# Shaping a nanobody against an aminotransferase domain

The target is a class I/II aminotransferase large domain from a protein of the Bacillaceae. The site of interest takes in the exposed face of a helix and the strand and loop that follow it.

Target sequence: MQWLANEFLDYGYFQTHIHELQKKLESRCEQLVTSLNNYLHDKVEFTVPHGGIHLWCKVKKDVEEMKLLENAIKRGVIYVPGSVMGSGNGYVRFTYARAREEEIREGVRRFAEALTSLKK

The binder is a nanobody of 118 residues, with three binding loops called CDR1, CDR2 and CDR3.

Starting sequence: QVQLVESGGGLVQPGGSLRLSCVDSRSIISKYINNWYRQAPGKERELVAALFTAGGPDYADSVKGRFTISRDNAKNTVYLQMRDLKPEDTAVYYCNLVNPYTSSGSPWGQGTQVTVSS

Modelled complex:
Amino acid sequence: MQWLANEFLDYGYFQTHIHELQKKLESRCEQLVTSLNNYLHDKVEFTVPHGGIHLWCKVKKDVEEMKLLENAIKRGVIYVPGSVMGSGNGYVRFTYARAREEEIREGVRRFAEALTSLKK
Amino acid sequence: QVQLVESGGGLVQPGGSLRLSCVDSRSIISKYINNWYRQAPGKERELVAALFTAGGPDYADSVKGRFTISRDNAKNTVYLQMRDLKPEDTAVYYCNLVNPYTSSGSPWGQGTQVTVSS
Repeated sequence: MQWLANEFLDYGYFQTHIHELQKKLESRCEQLVTSLNNYLHDKVEFTVPHGGIHLWCKVKKDVEEMKLLENAIKRGVIYVPGSVMGSGNGYVRFTYARAREEEIREGVRRFAEALTSLKK
Repeated sequence: QVQLVESGGGLVQPGGSLRLSCVDSRSIISKYINNWYRQAPGKERELVAALFTAGGPDYADSVKGRFTISRDNAKNTVYLQMRDLKPEDTAVYYCNLVNPYTSSGSPWGQGTQVTVSS
């Protein structure tokens, strides 16, 4: 019986830790969504994930995928282009789990500059 | 029909304070990202403050330290407390609720005019 009691105590701590992590990820995702709406509201489409650490974004403008990535990298922003993941041209995968919220806001701002600076 | 109603704007001198209010009759503000935007004549609408559901508030650099966003769930109201107002804060201010899971936002209301002039 003591083994089961210790397991329940450990399980309770584990559940609390998972909840805290989920709230942090939710807040970072909220920052990503807010930043996308602020800097890129009419230039991209996206679906907010139901849990997870990635957000898929579709750029509405017809762009050269590798040129956009090059422009973004020059500005300190790295993402996974859709063609690498088997998605169509114009898809971008952002990872938001590793960045602080201020870094997410700045990253989206710089991505918007990279996108806007492309002529066609 | 569900609408957000902004109020509390007006004419103030530089250095003054105003508190804007945004009322939502449907009482969903605690589940949504609560935003304040502003639009000055001839400029694009810009985000001023965001209050997240799972995190703390975020502000535009131009208003940090002067503006505070908050909410009162019992009154279904989002506030923007503005202090040390400057002429460049002159704009129509709008509130907006965004569903953090679908990214859908509420329709824009009429807004409330803030004018800062001597």

Residues are numbered sequentially along each chain, not by an antibody scheme. All structures here are computed rather than measured, so every effect on binding is a prediction. Each step is compared with the working design, the best so far. At first that is the starting nanobody, which has no reliable modelled position on the target.

## CDR2 and CDR1

Does glutamine in place of Phe52, in the binder's CDR2, make a better or a worse binder? A worse one, by prediction. An aromatic ring gives way to a flexible polar amide, but neither version docks convincingly, so no lost contact can be blamed. Phe52 stays.

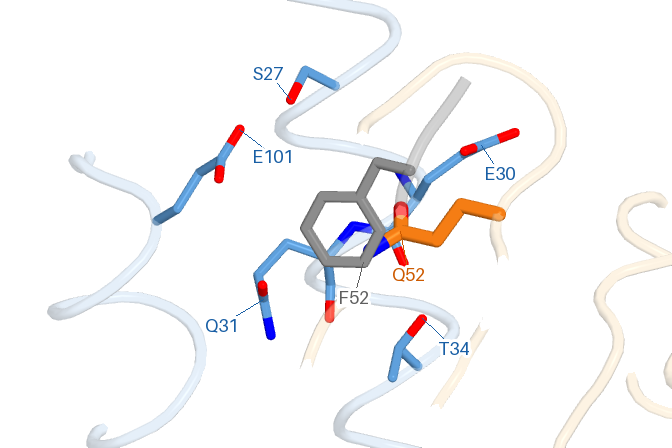
Glutamine in place of Phe52, with the old side chain gray, the new one orange and target residues, including Glu30, Gln31 and Thr34, blue. The close-ups each come from a single predicted structure, whose polar contacts are dashed; only those that persist from model to model count as bonds in the text.

Does binding get worse or better with tyrosine in place of the binder's Phe52? Worse, the prediction says. Tyrosine keeps the ring and adds only a hydroxyl, yet even this conservative change is dropped. The pose remains too uncertain to show why.

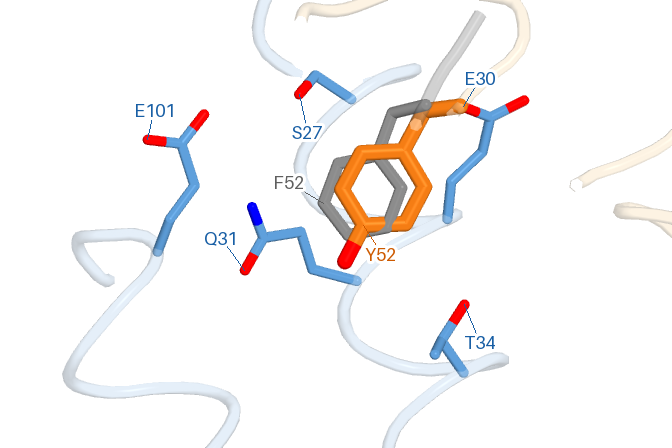
Tyrosine in place of Phe52, with target Ser27, Glu30, Gln31 and Thr34.

What is the net effect of phenylalanine in place of Ile33, in the binder's CDR1? A predicted loss. A larger hydrophobic side chain helps only if it has a surface to lie against, and no dependable pose appears before or after the change. Ile33 remains.

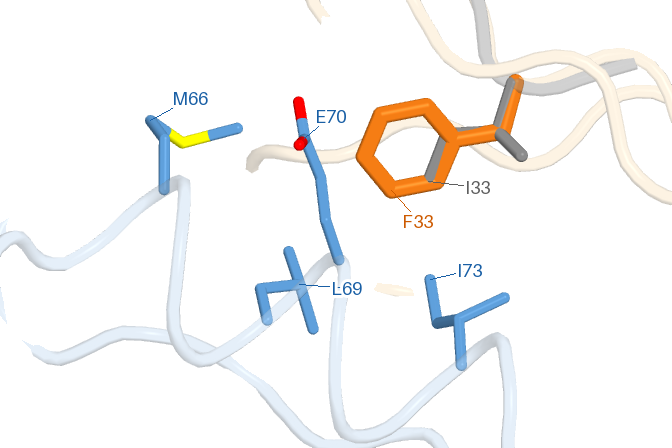
Phenylalanine in place of Ile33, with target Met66, Leu69, Glu70 and Ile73, and the old binder laid onto the new pose.

Would tyrosine in place of the binder's Ile33 give a better or a worse binder? The prediction is a worse one, and again the placement is unresolved. Both aromatic replacements trail isoleucine, which may mean that a ring is too bulky here. Isoleucine is kept.

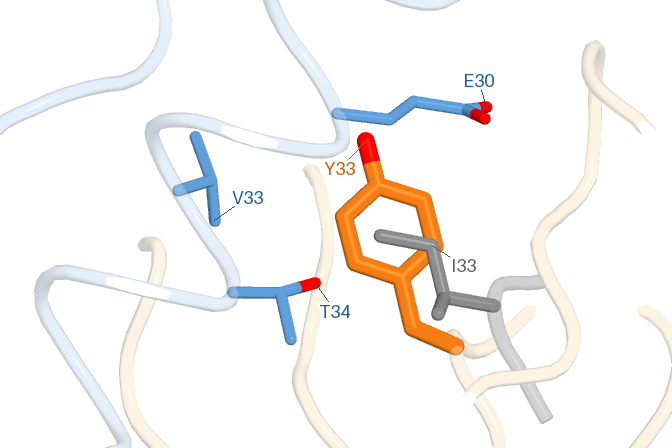
Tyrosine in place of Ile33, with target Glu30, Val33 and Thr34.

Is binding worse or better with serine in place of both Ala54 and Gly55 in the binder's CDR2? It is expected to be worse. The pair adds two hydroxyls and gives up glycine's backbone freedom, without settling the nanobody anywhere. Neither change can be singled out, and both are discarded.

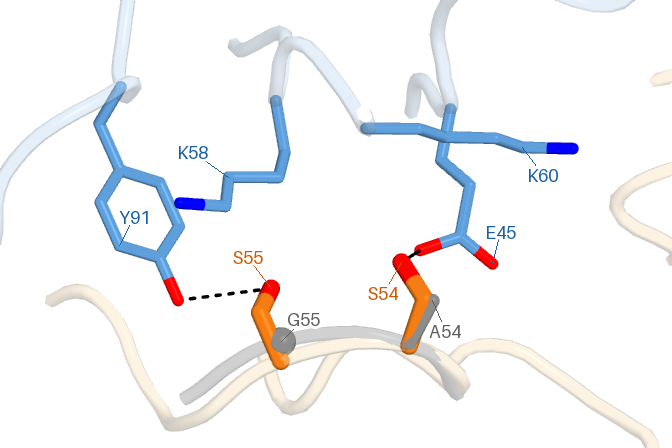
Serine in place of Ala54 and Gly55, with target Glu45, Lys58, Lys60 and Tyr91, and the old binder laid onto the new pose.

## CDR2 and the target helix

What does glutamine in place of Asp58, in the binder's CDR2, do to binding overall? It brings a predicted gain. A credible pose appears where there was none, and the new Gln58 hydrogen-bonds to Gln31 on the target helix. Glutamine is one carbon longer than aspartate and uncharged, so either the extra reach or the loss of a negative charge near this acidic surface could be helping. Gln58 joins the working design.

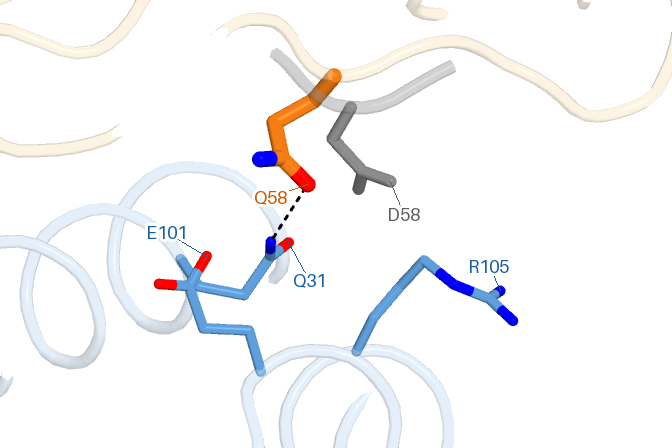
Glutamine in place of Asp58, with target Gln31, Glu101 and Arg105.

Does valine in place of the binder's Ala54 make for a better or a worse binder? A far worse one, as modelled. Alanine rests against target Glu26 and Ser27, while its backbone hydrogen-bonds to Glu30. With valine, the nanobody no longer has a definite placement. Two added methyl groups probably crowd a spot where the loop lies close to the helix, and Ala54 stays.

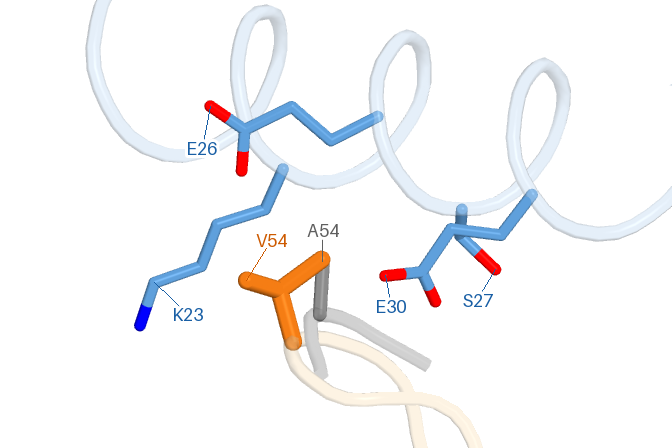
Valine in place of Ala54, with target Lys23, Glu26, Ser27 and Glu30.

## CDR3 and its surroundings

Does binding worsen or improve with tyrosine in place of Thr102, in the binder's CDR3? It is predicted to worsen sharply. Threonine makes no consistent contact with the target at this stage, yet tyrosine leaves the whole pose in doubt. The contacts do not explain this, though a large ring might disturb the loop's shape. Thr102 is retained.

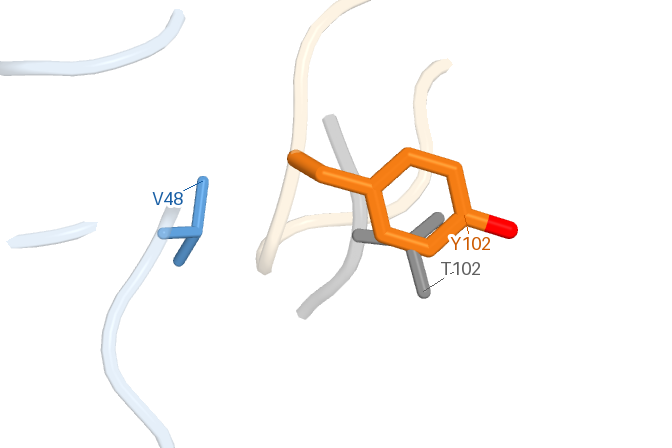
Tyrosine in place of Thr102, with target Val48, and the variant laid onto the earlier pose.

What is the combined effect of arginine in place of Tyr101 and aspartate in place of Ser104, both in the binder's CDR3? A net gain in predicted binding. Tyrosine grazes target Glu26, Val48 and His50, whereas arginine only brushes Val48. Position 104 has no lasting contact with the target in either form. These contacts offer no clear reason for the gain, and neither change can claim it alone. Both are carried forward.

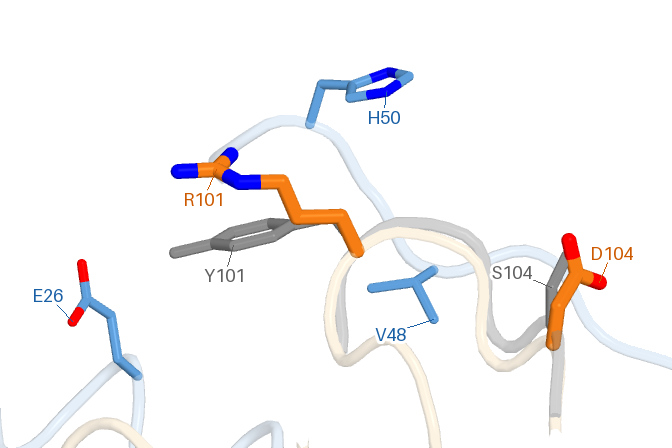
Arginine in place of Tyr101 and aspartate in place of Ser104, with target Glu26, Val48 and His50.

Is the nanobody a better or a worse binder with serine in place of its Val98, at the base of CDR3? A better one, by prediction. Valine lightly touches target Val33 and Asn37, and serine keeps only the faint contact with Asn37.

The larger difference lies three residues along. The binder's Arg101 now packs against target Val48 and hydrogen-bonds to its backbone through both main chain and side chain. A smaller residue at the base of the loop plausibly lets the rest settle closer, a reminder that a change can act away from its own position. Ser98 enters the working design.

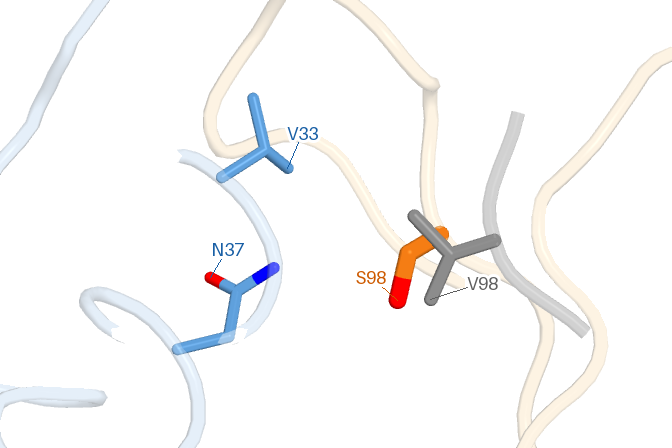
Serine in place of Val98, with target Val33 and Asn37.

## The helix face and the neighbouring strand

Does binding get worse or better with leucine in place of the binder's Ala54? Much worse, according to the prediction. Alanine packs against target Glu26 and keeps its backbone hydrogen bond to Glu30. Leucine instead lies against target Glu45 and Lys60, because the nanobody has taken a different pose. The likely reading is that leucine does not fit beside the helix, and its new contacts are a poor substitute. Alanine remains.

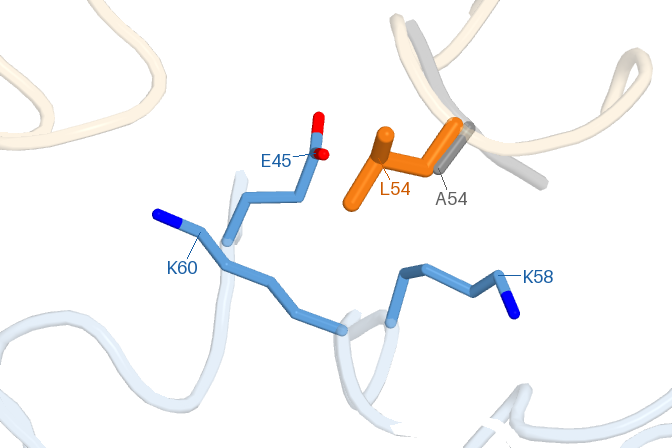
Leucine in place of Ala54, with target Glu45, Lys58 and Lys60, and the old binder laid onto the new pose.

What is the net result of glycine in place of Ser103, in the binder's CDR3? A loss in computed binding. Serine packs on target Glu45 and Phe46, and both its main chain and its hydroxyl hydrogen-bond to the Phe46 backbone, fastening the loop to the strand. Glycine exchanges all this for a backbone hydrogen bond to target Asn37.

The effect spreads, too. The binder's Arg101 loses its packing on target Val48 and its side-chain bonds to the backbone of Val48 and Pro49, and the binder's Lys64 comes near the like-charged target Arg105. Serine seems to hold this stretch of CDR3 in register, and it stays.

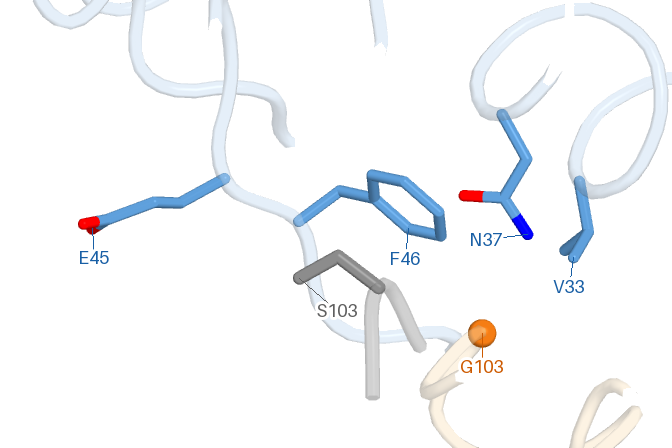
Glycine in place of Ser103, with target Val33, Asn37, Glu45 and Phe46.

Would valine in place of the binder's Phe52 make a better or a worse binder? A much worse one is predicted. In the working design, the ring lies across target Glu30, Gln31 and Thr34, and with valine no trustworthy pose survives. Even polar residues offer carbon surfaces to pack on, and valine is probably too short to cover these. Since tyrosine also trailed in the starting design, the preference appears to be for a broad side chain that is also nonpolar. Phe52 is kept.

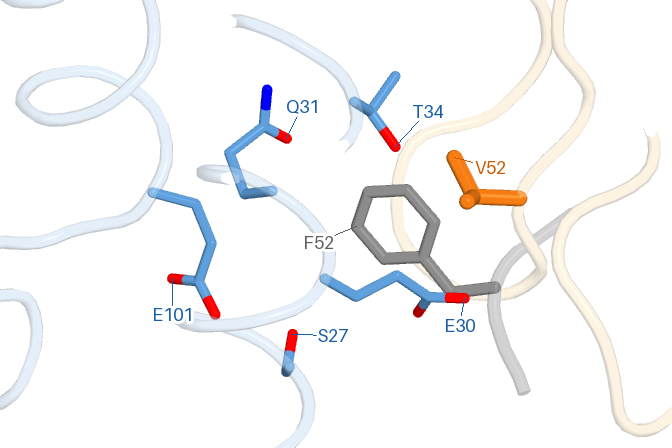
Valine in place of Phe52, with target Ser27, Glu30, Gln31 and Thr34.

Is binding worse or better with leucine in place of the binder's Ser103? Far worse, the modelling suggests. The nanobody loses its defined position, so the contacts with target Glu45 and Phe46 can no longer be traced. Like glycine, leucine has no hydroxyl for the Phe46 backbone, and it also brings bulk to a close approach, which may explain the heavier penalty. The working design keeps serine.

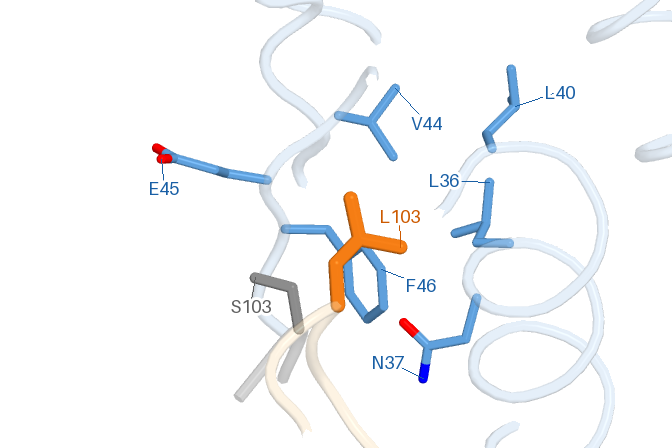
Leucine in place of Ser103, with target Asn37, Val44, Glu45 and Phe46, and the variant laid onto the earlier pose.

What comes of proline in place of Ala54 together with valine in place of Pro100, in the binder's CDR2 and CDR3? A large predicted loss. Both original residues meet target Glu30, Ala54 through its backbone hydrogen bond and Pro100 through packing. The pair stiffens one loop and loosens the other, and the docking becomes uncertain. This step cannot divide the blame, and neither change is adopted.

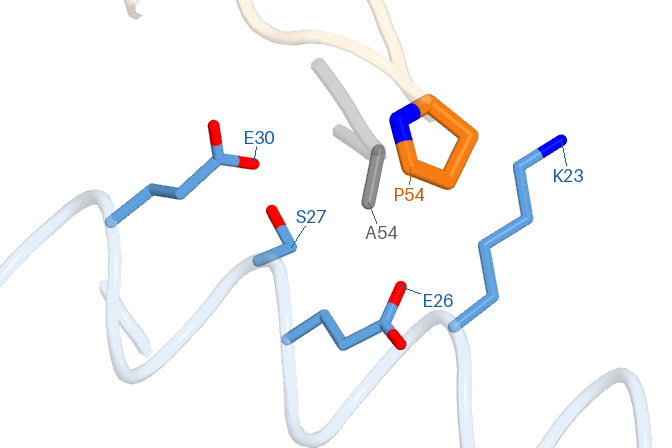
Proline in place of Ala54, with target Lys23, Glu26, Ser27 and Glu30, and the variant laid onto the earlier pose.

## Polar and packing contacts across the site

Does glutamate in place of the binder's Gln58 give a better or a worse binder? Neither, as predicted binding stays comparable. Glutamate keeps the hydrogen bond to target Gln31, packs against that residue and forms a salt bridge with target Arg105. The binder's Thr53 also gains packing on target Glu30.

Against that, the new negative charge sits near target Glu101, and the binder's Lys64 approaches target Arg105. Attraction and repulsion may roughly cancel. Because a negative charge is tolerated here, reach looks like the better explanation for glutamine's earlier advantage over aspartate. Gln58 stays.

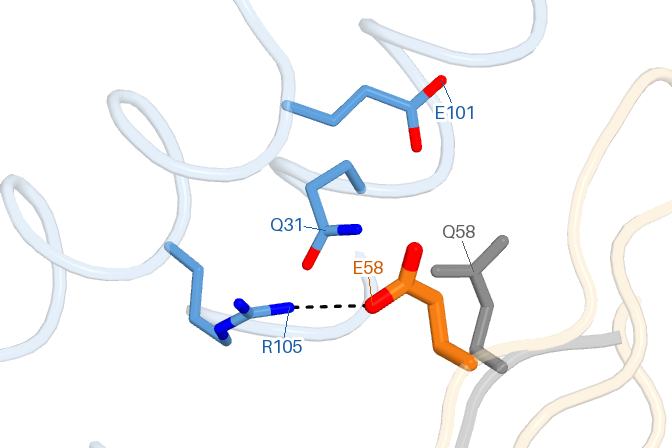
Glutamate in place of Gln58, with target Gln31, Glu101 and Arg105.

Does binding get worse or better with proline in place of the binder's Ala54, this time alone? It is expected to get far worse. Proline has no backbone NH to donate, so it probably cannot reproduce alanine's hydrogen bond to target Glu30, and its ring constrains the loop. No secure pose remains. This change is therefore enough by itself to cause a loss like that of the earlier pair, which leaves the effect of valine at position 100 unknown. Ala54 is retained.

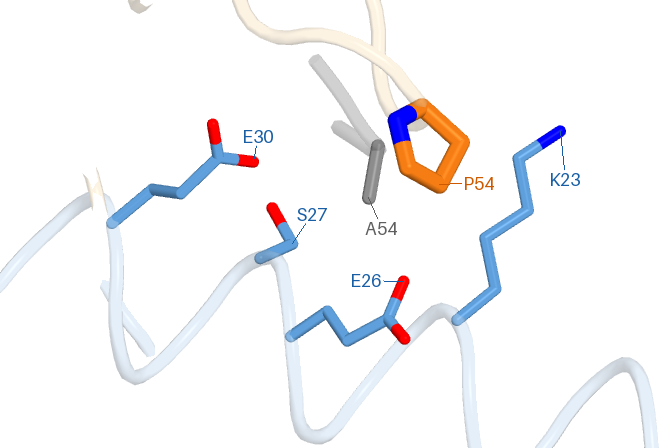
Proline in place of Ala54, with target Lys23, Glu26, Ser27 and Glu30, and the variant laid onto the earlier pose.

What is the net effect of leucine in place of the binder's Phe52 and glutamine in place of its Arg101? A steep loss in predicted binding. Phe52 covers target Glu30, Gln31 and Thr34, while Arg101 packs on target Val48 and bonds to the backbone of Val48 and Pro49. With both replaced, the nanobody cannot be placed with confidence. Leucine offers less surface, and glutamine less reach and fewer hydrogen-bond donors, so either or both could be responsible. The pair is set aside.

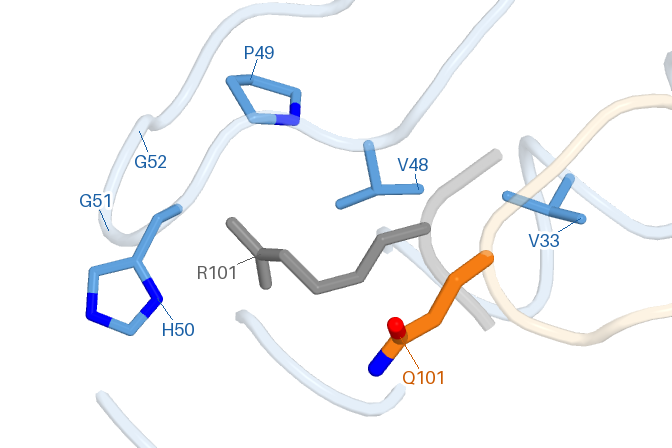
Glutamine in place of Arg101, with target Val48, Pro49, His50 and Gly51.

With CDR3 altered since it was first tried, does valine in place of the binder's Ala54 now make a better or a worse binder? A worse one by prediction, though less severely than before. Valine packs on target Lys23 as well as Glu26, and the binder's Thr53 gains packing on Glu30, but position 54 loses its backbone hydrogen bond to Glu30. The revised CDR3 may help preserve the pose, yet the added packing apparently does not repay the lost bond. Alanine stays.

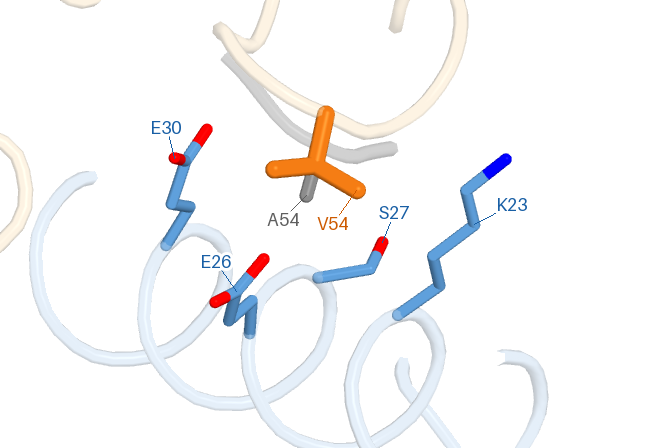
Valine in place of Ala54, with target Lys23, Glu26, Ser27 and Glu30.

## The interface as a whole

The best design overall carries glutamine in place of Asp58, serine in place of Val98, arginine in place of Tyr101 and aspartate in place of Ser104. It is predicted to bind far better than the starting nanobody, with a confidently modelled interface.

Final sequence: QVQLVESGGGLVQPGGSLRLSCVDSRSIISKYINNWYRQAPGKERELVAALFTAGGPQYADSVKGRFTISRDNAKNTVYLQMRDLKPEDTAVYYCNLSNPRTSDGSPWGQGTQVTVSS

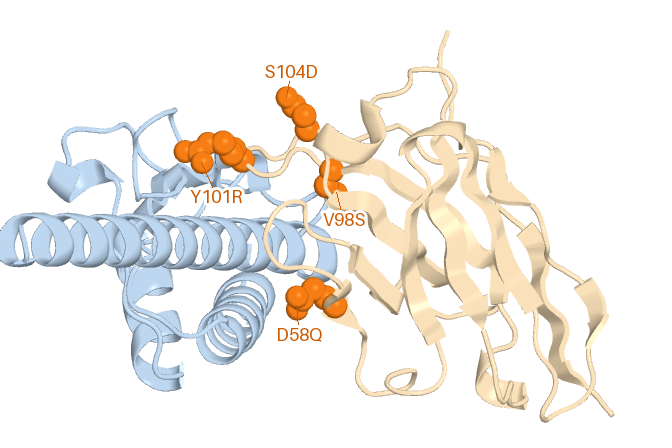
The whole final complex, with the target pale blue, the binder pale orange and the side chains that differ from the start as orange spheres.

The predictions favor a binder that holds the helix and the adjoining strand together. On the helix, target Glu30 is the hub. The binder's Ile33, Phe52 and Pro100 pack against it, while Thr53 and the backbone of Ala54 hydrogen-bond to it. Position 52 does best with phenylalanine, position 54 with a small alanine that keeps its backbone NH, and position 58 with glutamine or glutamate, long enough to reach target Gln31. Farther along the helix, the binder's framework residue Leu47 packs on target Asn38 and bonds to it through its backbone.

Along the strand and loop, the favored hydrogen bonds go to the target's backbone. The binder's Ser103 supplies a small hydroxyl side chain for Phe46, Thr102 rests on Thr47, and Arg101 reaches Val48 and Pro49, apparently helped by a small residue at position 98. Arg101 and Asp104 arrive together, so their separate worth is unsettled.

The predictions argue against bulk or proline at binder position 54, aromatic rings at 33, tyrosine at 102, smaller or more polar replacements for Phe52, and removing the hydroxyl at 103. On this largely polar surface, they favor close fit and well-placed hydrogen bonds over added hydrophobic bulk.